# Designing a minibinder for mouse GIMAP8

The target is the AIG1-type G domain of mouse GTPase IMAP family member 8: MPELRVLLMGKRGVGKSAAGNSILGKQVFKTQFSEKQRVTKAFASHSRVWQGKKVLIIDSPEISSWKLDESAVKNHTFPGPHAFLLVTPLGSSLKSDDDVFSIIKRIFGEKFTKFTIVLFTRKEDFEDQALDKVIKENDALYNLTQKFGERYAIFNYRASVEEEQSQVGKLLSQIEKMVQCHSNKPCVIRE

The starting binder has 63 residues: QELRFETFEALEREFRRRLRRLSRYARREGLSYEEEQARRNRISNRFYRLYKRLEEELAAAAQ

Co-folded model of the target and the binder:
């Protein structure tokens, strides 16, 4: 069964693990409680079958721990992710030049932006706004989407079961289409 | 004697097998996170070199 590796990116507290659980249709991304330091080394991966593919979702530690552990990114995504999924709240101040991207760029090169989809998350109070209009009216969001080739999607945190399934299906189809443009090859590490 | 692969799928399957073996060894021997990560890195570095070699071989064969 062909594997589709998706690396989740995002700052702490932005709903990265929740987005991963929604994509998988199960609650599997949790930091196991421990009185030791095991929480700080939590690359986790879980998979589901979708349309004859093994979709592997890789959840990474916080960005600050990544600059000390580039080798872990490399070995947990070998030979490279097919897609990066940047999870960020719709009201976020995340900018296109954020330091989060320098680590990924150092590992995978500038090409990582061609393998990336921005997944905006919103609370219920943003449900009826047109996503395209919200982005165009916010310079930071607009510049972020331009960095990643205008590939973006949105998840509603309080979607009904049916709405959640529709959101996930649309996102996975968009990921598949992007990956097919790369001949199903992963984003391999920079030399 | 050296590992050679005809497909990326075979290479990736062998990589996963070696990581599973390492995981079992690390649990049995009680390796620290740092010890296990160092061993994972050595396996990963070897397999990145094998991946690049296969990529070059397939590209050359396609000419």
């Amino acid at each position: 069964m062909p594997e589709l590796r998706v690396l989740l990116m995002g700052k702490r507290g932005v709903g990265k693990s929740a987005a991963g659980n929604s994509i998988l249709g199960k609650q599997v991304f949790k930091t196991q409680f421990s009185e030791k330091q095991r929480v700080t080394k939590a690359f986790a991966s879980h998979s589901r079958v979708w349309q004859g593919k093994k979709v592997l979702i890789i959840d990474s530690p916080e960005i600050s721990s990544w600059k000390l552990d580039e080798s872990a990114v490399k070995n947990h995504t070998f030979p490279g992710p097919h897609a990066f999924l940047l999870v960020t709240p719709l009201g976020s101040s995340l900018k296109s030049d954020d330091d989060v991207f320098s680590i990924i760029k150092r590992i995978f090169g500038e090409k990582f932006t061609k393998f990336t989809i921005v997944l905006f998350t919103r609370k219920e109070d943003f449900e009826d706004q047109a996503l395209d209009k919200v982005i165009k009216e916010n310079d930071a969001l607009y510049n972020l989407t331009q960095k990643f080739g205008e590939r973006y999607a949105i998840f509603n945190y309080r979607a009904s079961v049916e709405e959640e399934q529709s959101q996930v299906g649309k996102l996975l189809s968009q990921i598949e289409k992007m990956v097919q443009c790369h001949s199903n090859k992963p984003c391999v590490i920079r030399e | 004697q050296e590992l050679r692969f005809e497909t990326f799928e075979a290479l990736e399957r062998e990589f996963r097998r070696r990581l599973r073996r390492l995981s079992r060894y690390a649990r049995r021997e009680g390796l620290s996170y740092e010890e296990e990560q160092a061993r994972r890195n050595r396996i990963s570095n070897r397999f990145y070199r094998l991946y690049k070699r296969l990529e070059e071989e397939l590209a050359a064969a396609a000419q």

The site centres on target Phe78 and Pro79, a hydrophobic loop segment that two binder helices contact. Around it lie the target's helical Ser71, Lys74 and Asn75, its strand residues Glu3 and Arg5, and its C-terminal loop, including Val188 to Glu191.

All structures and binding effects described here are computed, not measured. Changes always refer to the binder, and each variant is compared with the working design, the best one so far.

## Variant 1

Q: Binder Leu11, in helix 1, rests on target Phe78, while binder Gln37, in helix 2, grazes target Ala72, Asn75 and His76. What does L11W + Q37G do?

A: It underperforms badly in silico, with no reliable binding mode. Tryptophan may be too bulky here, or glycine may loosen helix 2.

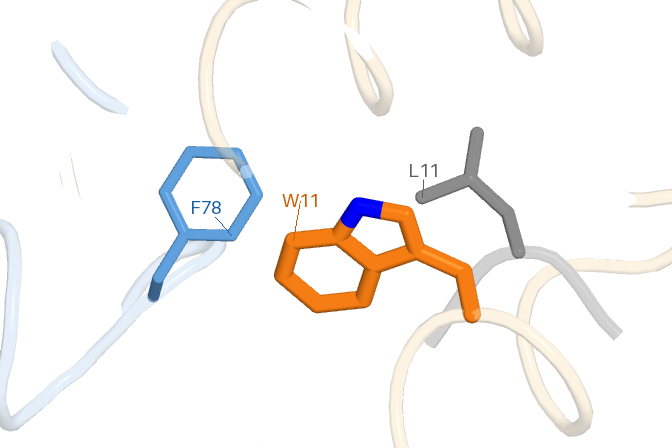
L11W beside target Phe78, with the old side chain gray, the new one orange and the target blue. Here and below, any dashes link polar atoms that lie close in one sampled model; the description keeps to bonds found in a majority of the models.

## Variant 2

Q: Binder Leu19 skims target Asn75, binder Ser44 lies against it, and binder Asn45 has no steady partner. How does L19Q + S44L + N45D fare?

A: It outperforms the start in silico and becomes the working design. Binder Gln19 hydrogen-bonds to target Asn75, which loses its bonds to binder Arg40 and Asn41. The new leucine meets target Lys74, whose long hydrocarbon stem suits a nonpolar neighbour. Either new contact could explain the gain.

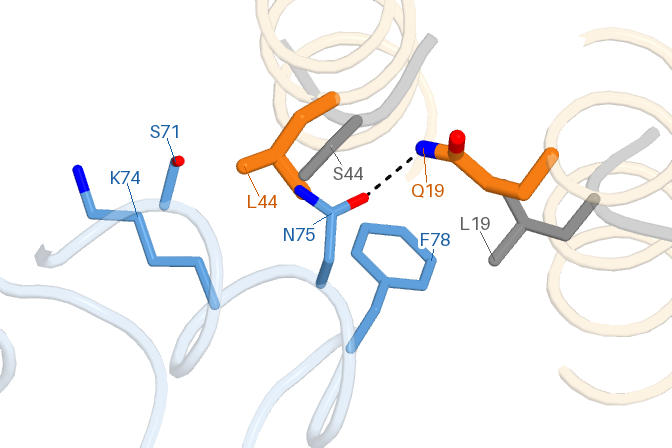
S44L and L19Q with target Ser71, Lys74, Asn75 and Phe78.

## Variant 3

Q: Binder Phe15 touches target Asn75 and Phe78, while the binder's Arg13, Leu50 and Lys52 lack lasting contacts. What follows from R13A + F15Y + L50I + K52R?

A: The predicted effect is neutral, so nothing is kept. Binder Tyr15 hydrogen-bonds to target Asn75, and binder Arg52 forms a salt bridge with target Glu191. These polar links may only repay the cost of displacing water.

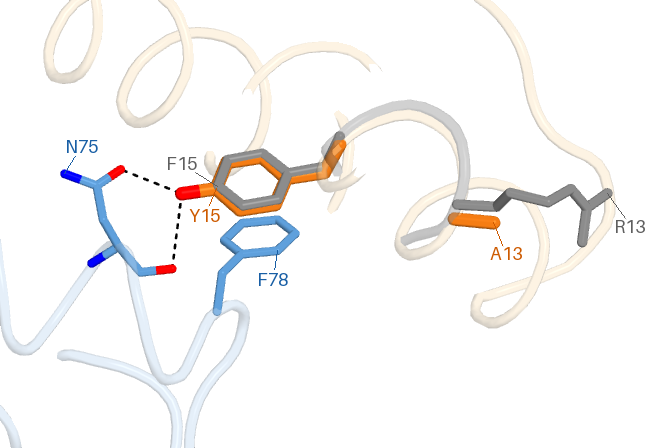
F15Y and R13A with target Asn75 and Phe78.

## Variant 4

Q: Binder Glu12 pairs with target Arg5 and touches target Pro79, close to the target's like-charged Glu3. Binder Gln37 brushes target Asp69 and Ser71, and binder Tyr48 spans target Lys74, Phe78, Pro79 and Ile189. What about E12I + Q37S + Y48Q?

A: It underperforms in silico. The binder docks differently, with its Ile12 on target Lys74, Asn75 and Phe78, and its Gln48 touching only target Pro79. Losing both the salt bridge and the aromatic packing may permit the shift.

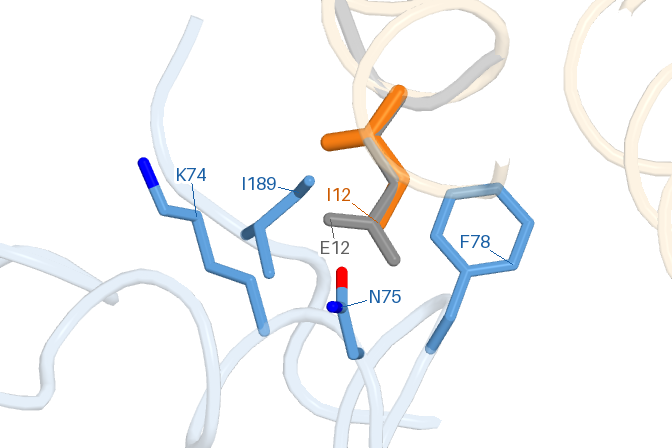
E12I with target Lys74, Asn75, Phe78 and Ile189, the old binder overlaid on the new pose.

## Variant 5

Q: E9A + Y48M replaces binder Glu9, which has no steady partner, and the tyrosine covering target Lys74, Phe78, Pro79 and Ile189. What is the result?

A: The predicted effect is slightly positive, and both changes are carried forward. Binder Met48 sits against target Phe78 and Ile189, and binder Tyr51 gains contact with target Phe78 and Val188. Flexible methionine may fit this hydrophobic patch better, though alanine could also help by favouring a helix.

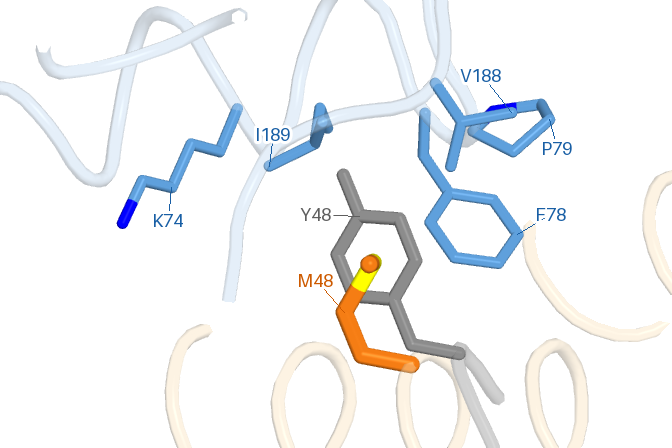
Y48M with target Lys74, Phe78, Pro79, Val188 and Ile189.

## Variant 6

Q: Binder Arg16 forms a salt bridge with target Glu3 but lies near target Arg5, and binder Met48 touches target Phe78 and Ile189. How does R16Y + M48V compare?

A: It comes out level in silico and is set aside. Binder Val48 retains both hydrophobic partners. Binder Tyr16 contacts target Met1 and Phe78 and hydrogen-bonds to the latter's backbone, perhaps offsetting the lost salt bridge.

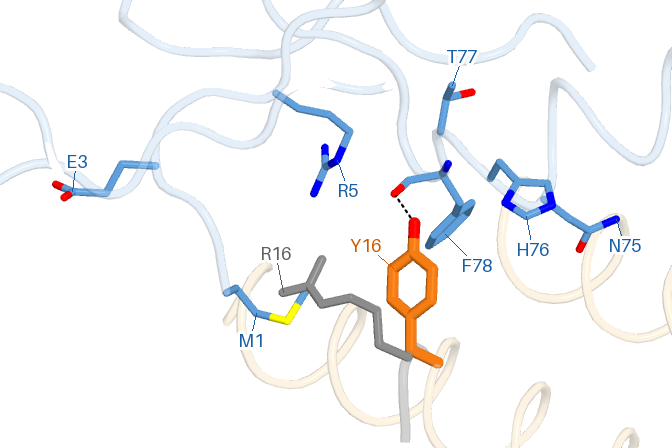
R16Y with target Met1, Glu3, Arg5 and Phe78.

## Variant 7

Q: Binder Arg16 and Gln19 bond to target Glu3 and Asn75 respectively, while binder Leu44 and Met48 both touch target Phe78. What happens with R16L + Q19L + L44S + M48Y?

A: The predicted effect is strongly negative, and no dependable pose emerges. Removing two polar links along with the leucine packing probably costs too much at once.

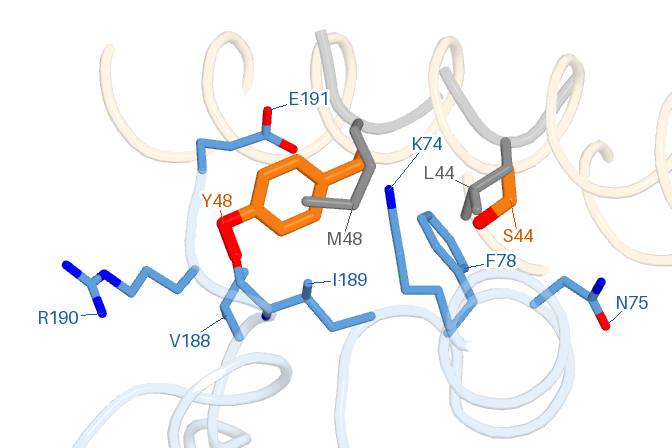
M48Y and L44S with target Lys74, Asn75, Phe78 and Val188 to Glu191.

## Variant 8

Q: Binder Ala10 has no regular contact, binder Glu12 pairs with target Arg5, and binder Tyr33 hydrogen-bonds to target Asp69. Where does A10D + E12I + Y33E lead?

A: The variant underperforms by a wide margin in silico. Both polar links vanish, and the binder repositions with its Ile12 on target Asn75 and Phe78. Those links may have helped orient this working design.

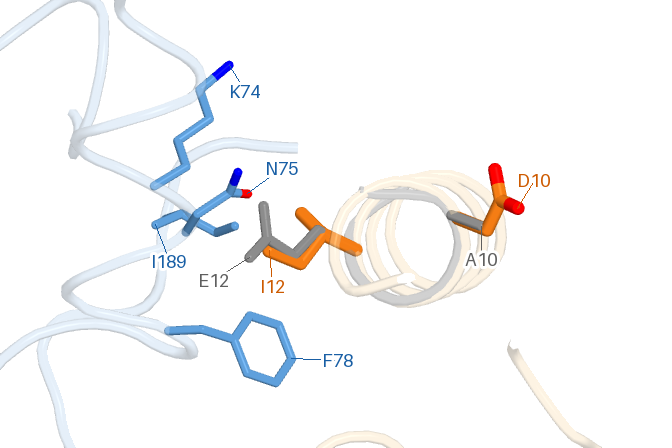
E12I and A10D with target Lys74, Asn75, Phe78 and Ile189, the old binder overlaid on the new pose.

## Variant 9

Q: Neither Tyr25 nor Lys52 of the binder consistently reaches the target. What does Y25R + K52R do?

A: There is little predicted difference, and the working design stands. Binder Arg52 reaches target Glu191, but this contact at the end of the chain seems to add little here.

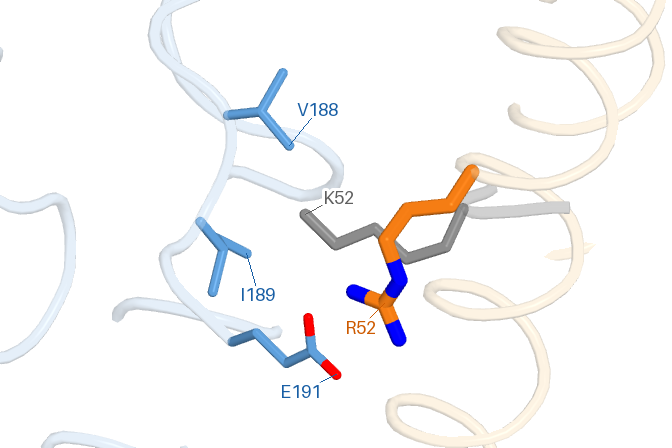
K52R with target Val188, Ile189 and Glu191.

## Variant 10

Q: Binder Glu12 pairs with target Arg5, binder Gln37 now lacks a partner, and binder Arg40 grazes target Asn75. How does E12I + Q37R + R40K perform?

A: It has a large negative predicted effect. In an altered pose, binder Ile12 lies on target Lys74, Asn75 and Phe78, and binder Lys40 pairs with target Glu191. The new salt bridge apparently cannot compensate for the rearrangement.

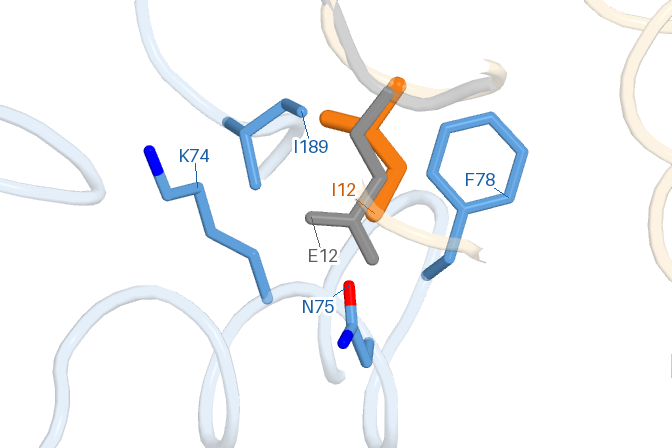
E12I with target Lys74, Asn75, Phe78 and Ile189, the old binder superposed on the new pose.

## Variant 11

Q: E12I + Y33E + R46L replaces the partners of target Arg5 and Asp69, plus the unengaged binder Arg46. What is the outcome?

A: In silico it underperforms severely. The pose shifts, putting binder Ile12 against target Lys74, Asn75 and Phe78. Binder Glu33 finds no partner, plausibly because an acid is a poor match for target Asp69.

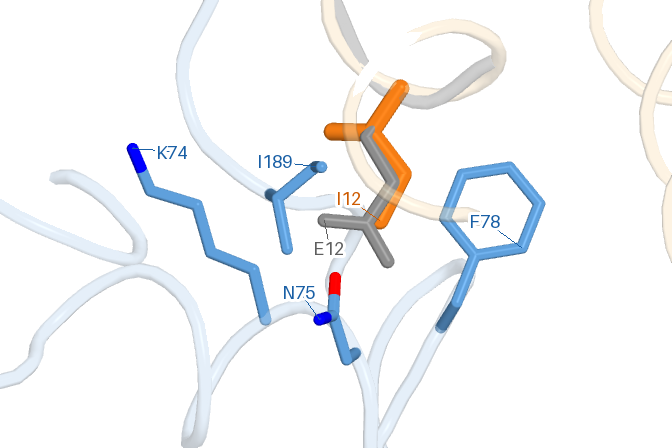
E12I with target Lys74, Asn75, Phe78 and Ile189, the old binder laid over the new pose.

## Variant 12

Q: Binder Glu12 and Tyr33 still hold target Arg5 and Asp69, while binder Asp45 and Lys52 hold nothing steadily. What comes of E12I + Y33E + D45R + K52R?

A: It outperforms the working design in silico and replaces it. The pose is preserved, with binder Ile12 against the target's nonpolar Phe78 and Pro79, and binder Arg52 hydrogen-bonded to the backbone of target Glu191. Variants 8 and 11 also contain E12I + Y33E, so one or both arginines may keep the binder where isoleucine is useful.

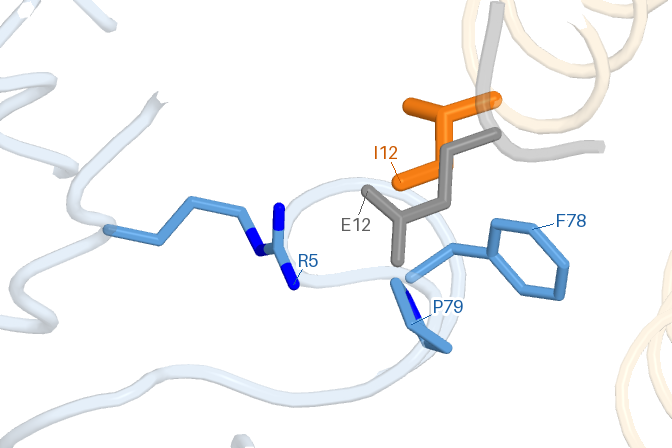
E12I with target Arg5, Phe78 and Pro79.

## Variant 13

Q: Binder Gln37 now hydrogen-bonds to target Ser71, and binder Leu22 and Arg39 have no stable contacts. What about L22A + Q37R + R39E?

A: It ties in silico and is not adopted. Binder Arg37 leans on target Ser71 and forms a salt bridge with target Asp69, seemingly an even trade for the hydrogen bond.

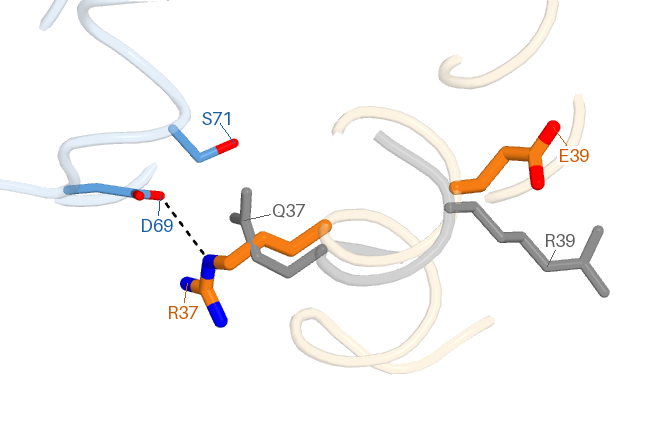
Q37R and R39E with target Asp69 and Ser71.

## Variant 14

Q: Binder Leu11 and Met48 both touch target Phe78, and the methionine also meets target Ile189. How does L11F + M48Y fare?

A: The predicted effect is sharply negative. Both new rings contact target Phe78, and binder Tyr48 bonds to the backbone of target Pro79. However, binder Leu44 loses target Phe78 and binder Tyr51 loses target Val188, suggesting that the added bulk displaces neighbours.

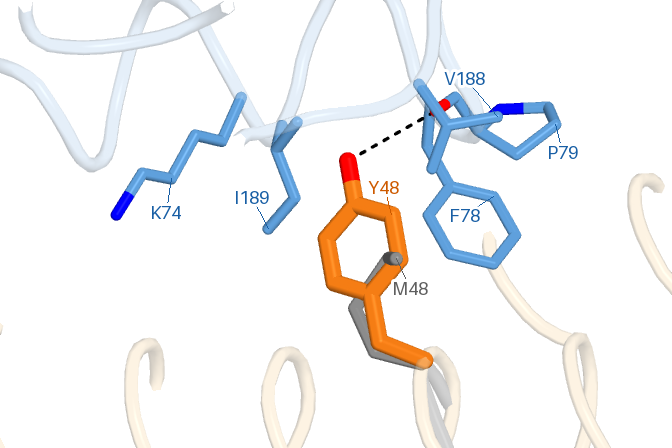
M48Y with target Lys74, Phe78, Pro79, Val188 and Ile189.

## Variant 15

Q: Binder Gln19 and Gln37 hydrogen-bond to target Asn75 and Ser71 respectively, while binder Ala10 and Arg45 are unengaged. What does A10D + Q19M + Q37R + R45S bring?

A: The predicted effect is neutral, leaving the working design in place. Binder Met19 rests on target Asn75, perhaps substituting packing for the hydrogen bond, and binder Arg37 only skims target Leu68, Asp69 and Ser71.

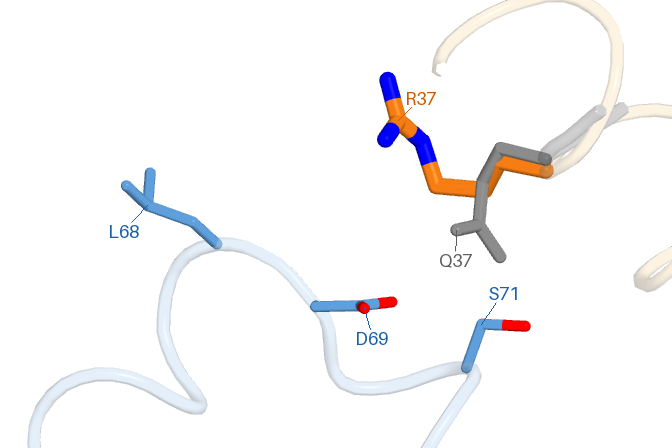
Q37R with target Leu68, Asp69 and Ser71.

## Variant 16

Q: The binder's Phe15, Gln19 and, faintly, Arg40 meet target Asn75. Its Phe15 also touches target Phe78, and its Asn41 bonds to target Ser71. What follows from F15T + Q19Y + R40T + N41I?

A: It underperforms heavily in silico, and the binder cannot be placed reliably. Losing the central phenylalanine is a plausible cause, though the other changes could contribute.

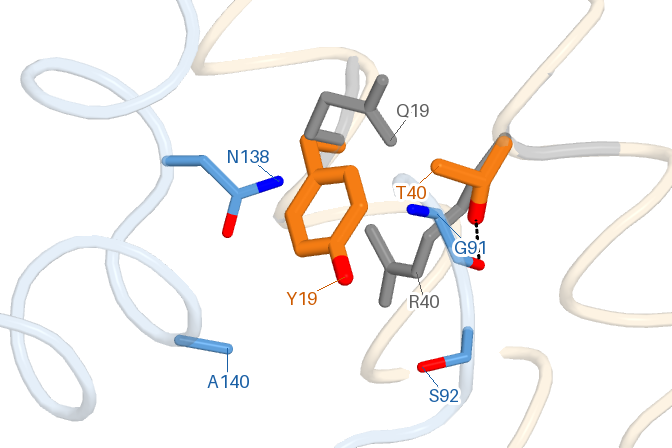
Q19Y and R40T with target Gly91, Ser92, Asn138 and Ala140, the old binder overlaid on the new pose.

## Variant 17

Q: Target Asn75 has a hydrogen bond with binder Gln19 and a glancing contact with binder Arg40. What does Q19N + R40S do?

A: It matches the working design in silico and is not kept. The binder's shorter Asn19 hardly reaches target Asn75, but its Ser40 takes up a hydrogen bond there, which may balance the loss.

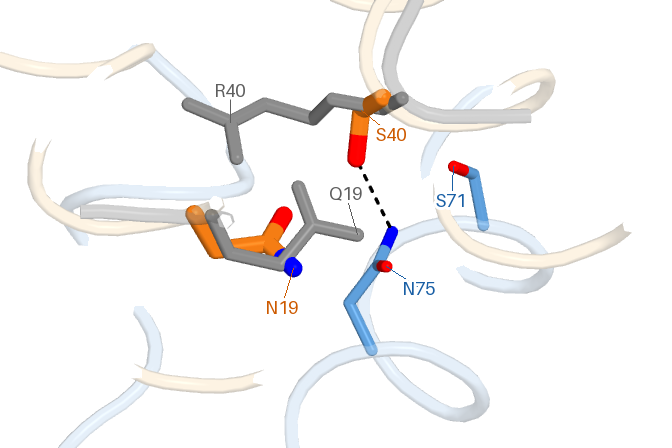
R40S and Q19N with target Ser71 and Asn75.

## Variant 18

Q: Binder Arg16 pairs with target Glu3, binder Glu33 is free, and binder Arg52 holds the backbone of target Glu191. How does R16Y + E33A + R52K compare?

A: The predicted effect is negative. Binder Tyr16 contacts target His76 and Phe78, while binder Lys52 has no steady partner. Since variant 6 tolerates R16Y, losing binder Arg52 is a reasonable suspect.

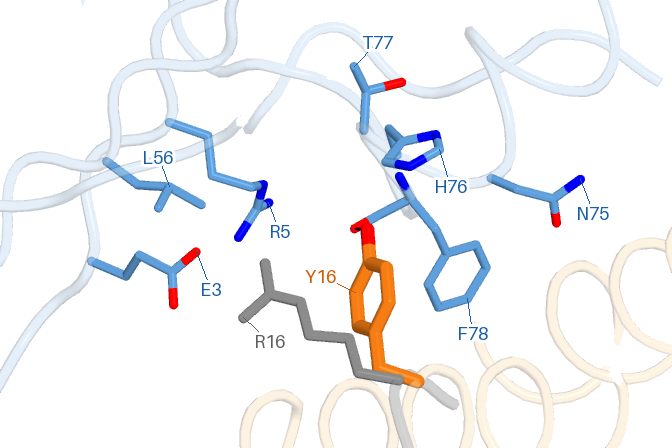
R16Y with target Glu3, Arg5, His76 and Phe78.

## Variant 19

Q: Binder Ile12 touches target Phe78 and Pro79, and binder Leu44 touches target Lys74 and Phe78. The binder's Glu33 is free, and its Arg52 bonds to target Glu191. What happens with I12E + E33Y + L44Y + R52D?

A: It underperforms greatly in silico. The links to target Arg5 and Asp69 return, binder Tyr44 bonds to the backbone of target Ile189, and binder Asp52 pairs with target Arg190. Binder Met48 does lose target Ile189, but the contacts do not readily explain so large a drop.

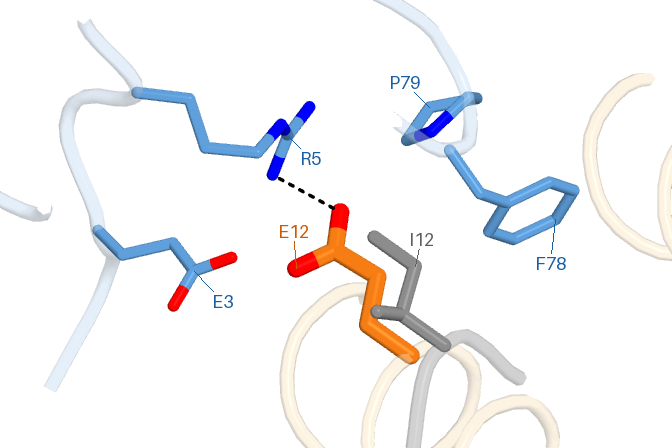
I12E with target Glu3, Arg5, Phe78 and Pro79.

## The final design

Variant 12 is the best overall and far outperforms the start in silico, with a confidently predicted interface. It carries E9A + E12I + L19Q + Y33E + S44L + N45R + Y48M + K52R.

Its sequence is: QELRFETFAALIREFRRRQRRLSRYARREGLSEEEEQARRNRILRRFMRLYRRLEEELAAAAQ

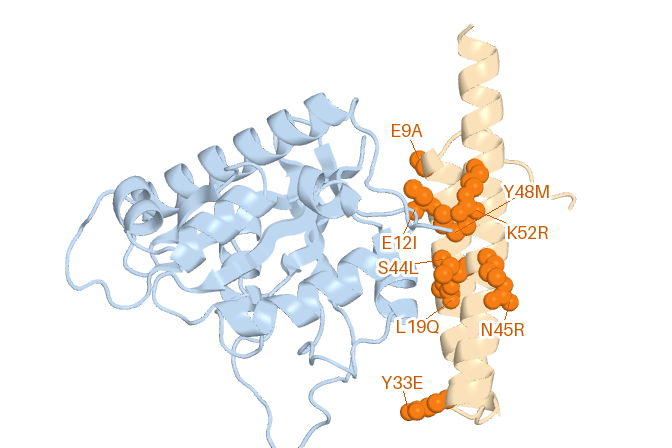
The final complex, with the target pale blue, the binder pale orange and side chains that differ from the start as orange spheres.

## What this target wants

The predictions favour a hydrophobic cradle around target Phe78, built from binder Leu11, Ile12, Phe15, Leu44, Phe47 and Met48, with binder Tyr51 covering target Pro79 and Val188. An aromatic ring suits binder position 15, and moderately sized nonpolar side chains suit positions 11, 44 and 48.

At the rim, they favour hydrogen bonds to target Asn75 and Ser71, supplied by binder Gln19, Gln37 and Asn41, although positions 19 and 37 accept alternatives. Binder Arg16 offers a positive charge to target Glu3. Binder Ile12 fares well only in designs that also have binder Arg52, which reaches target Glu191, though that dependence is never isolated.

The predictions discourage larger rings at binder positions 11 and 44, a return to tyrosine at 48, a small residue at 15, and removing several anchors together. Each warning rests on combined changes. Extra polar contacts at the edge often leave predicted binding unchanged, so preserving the fit around target Phe78 comes first.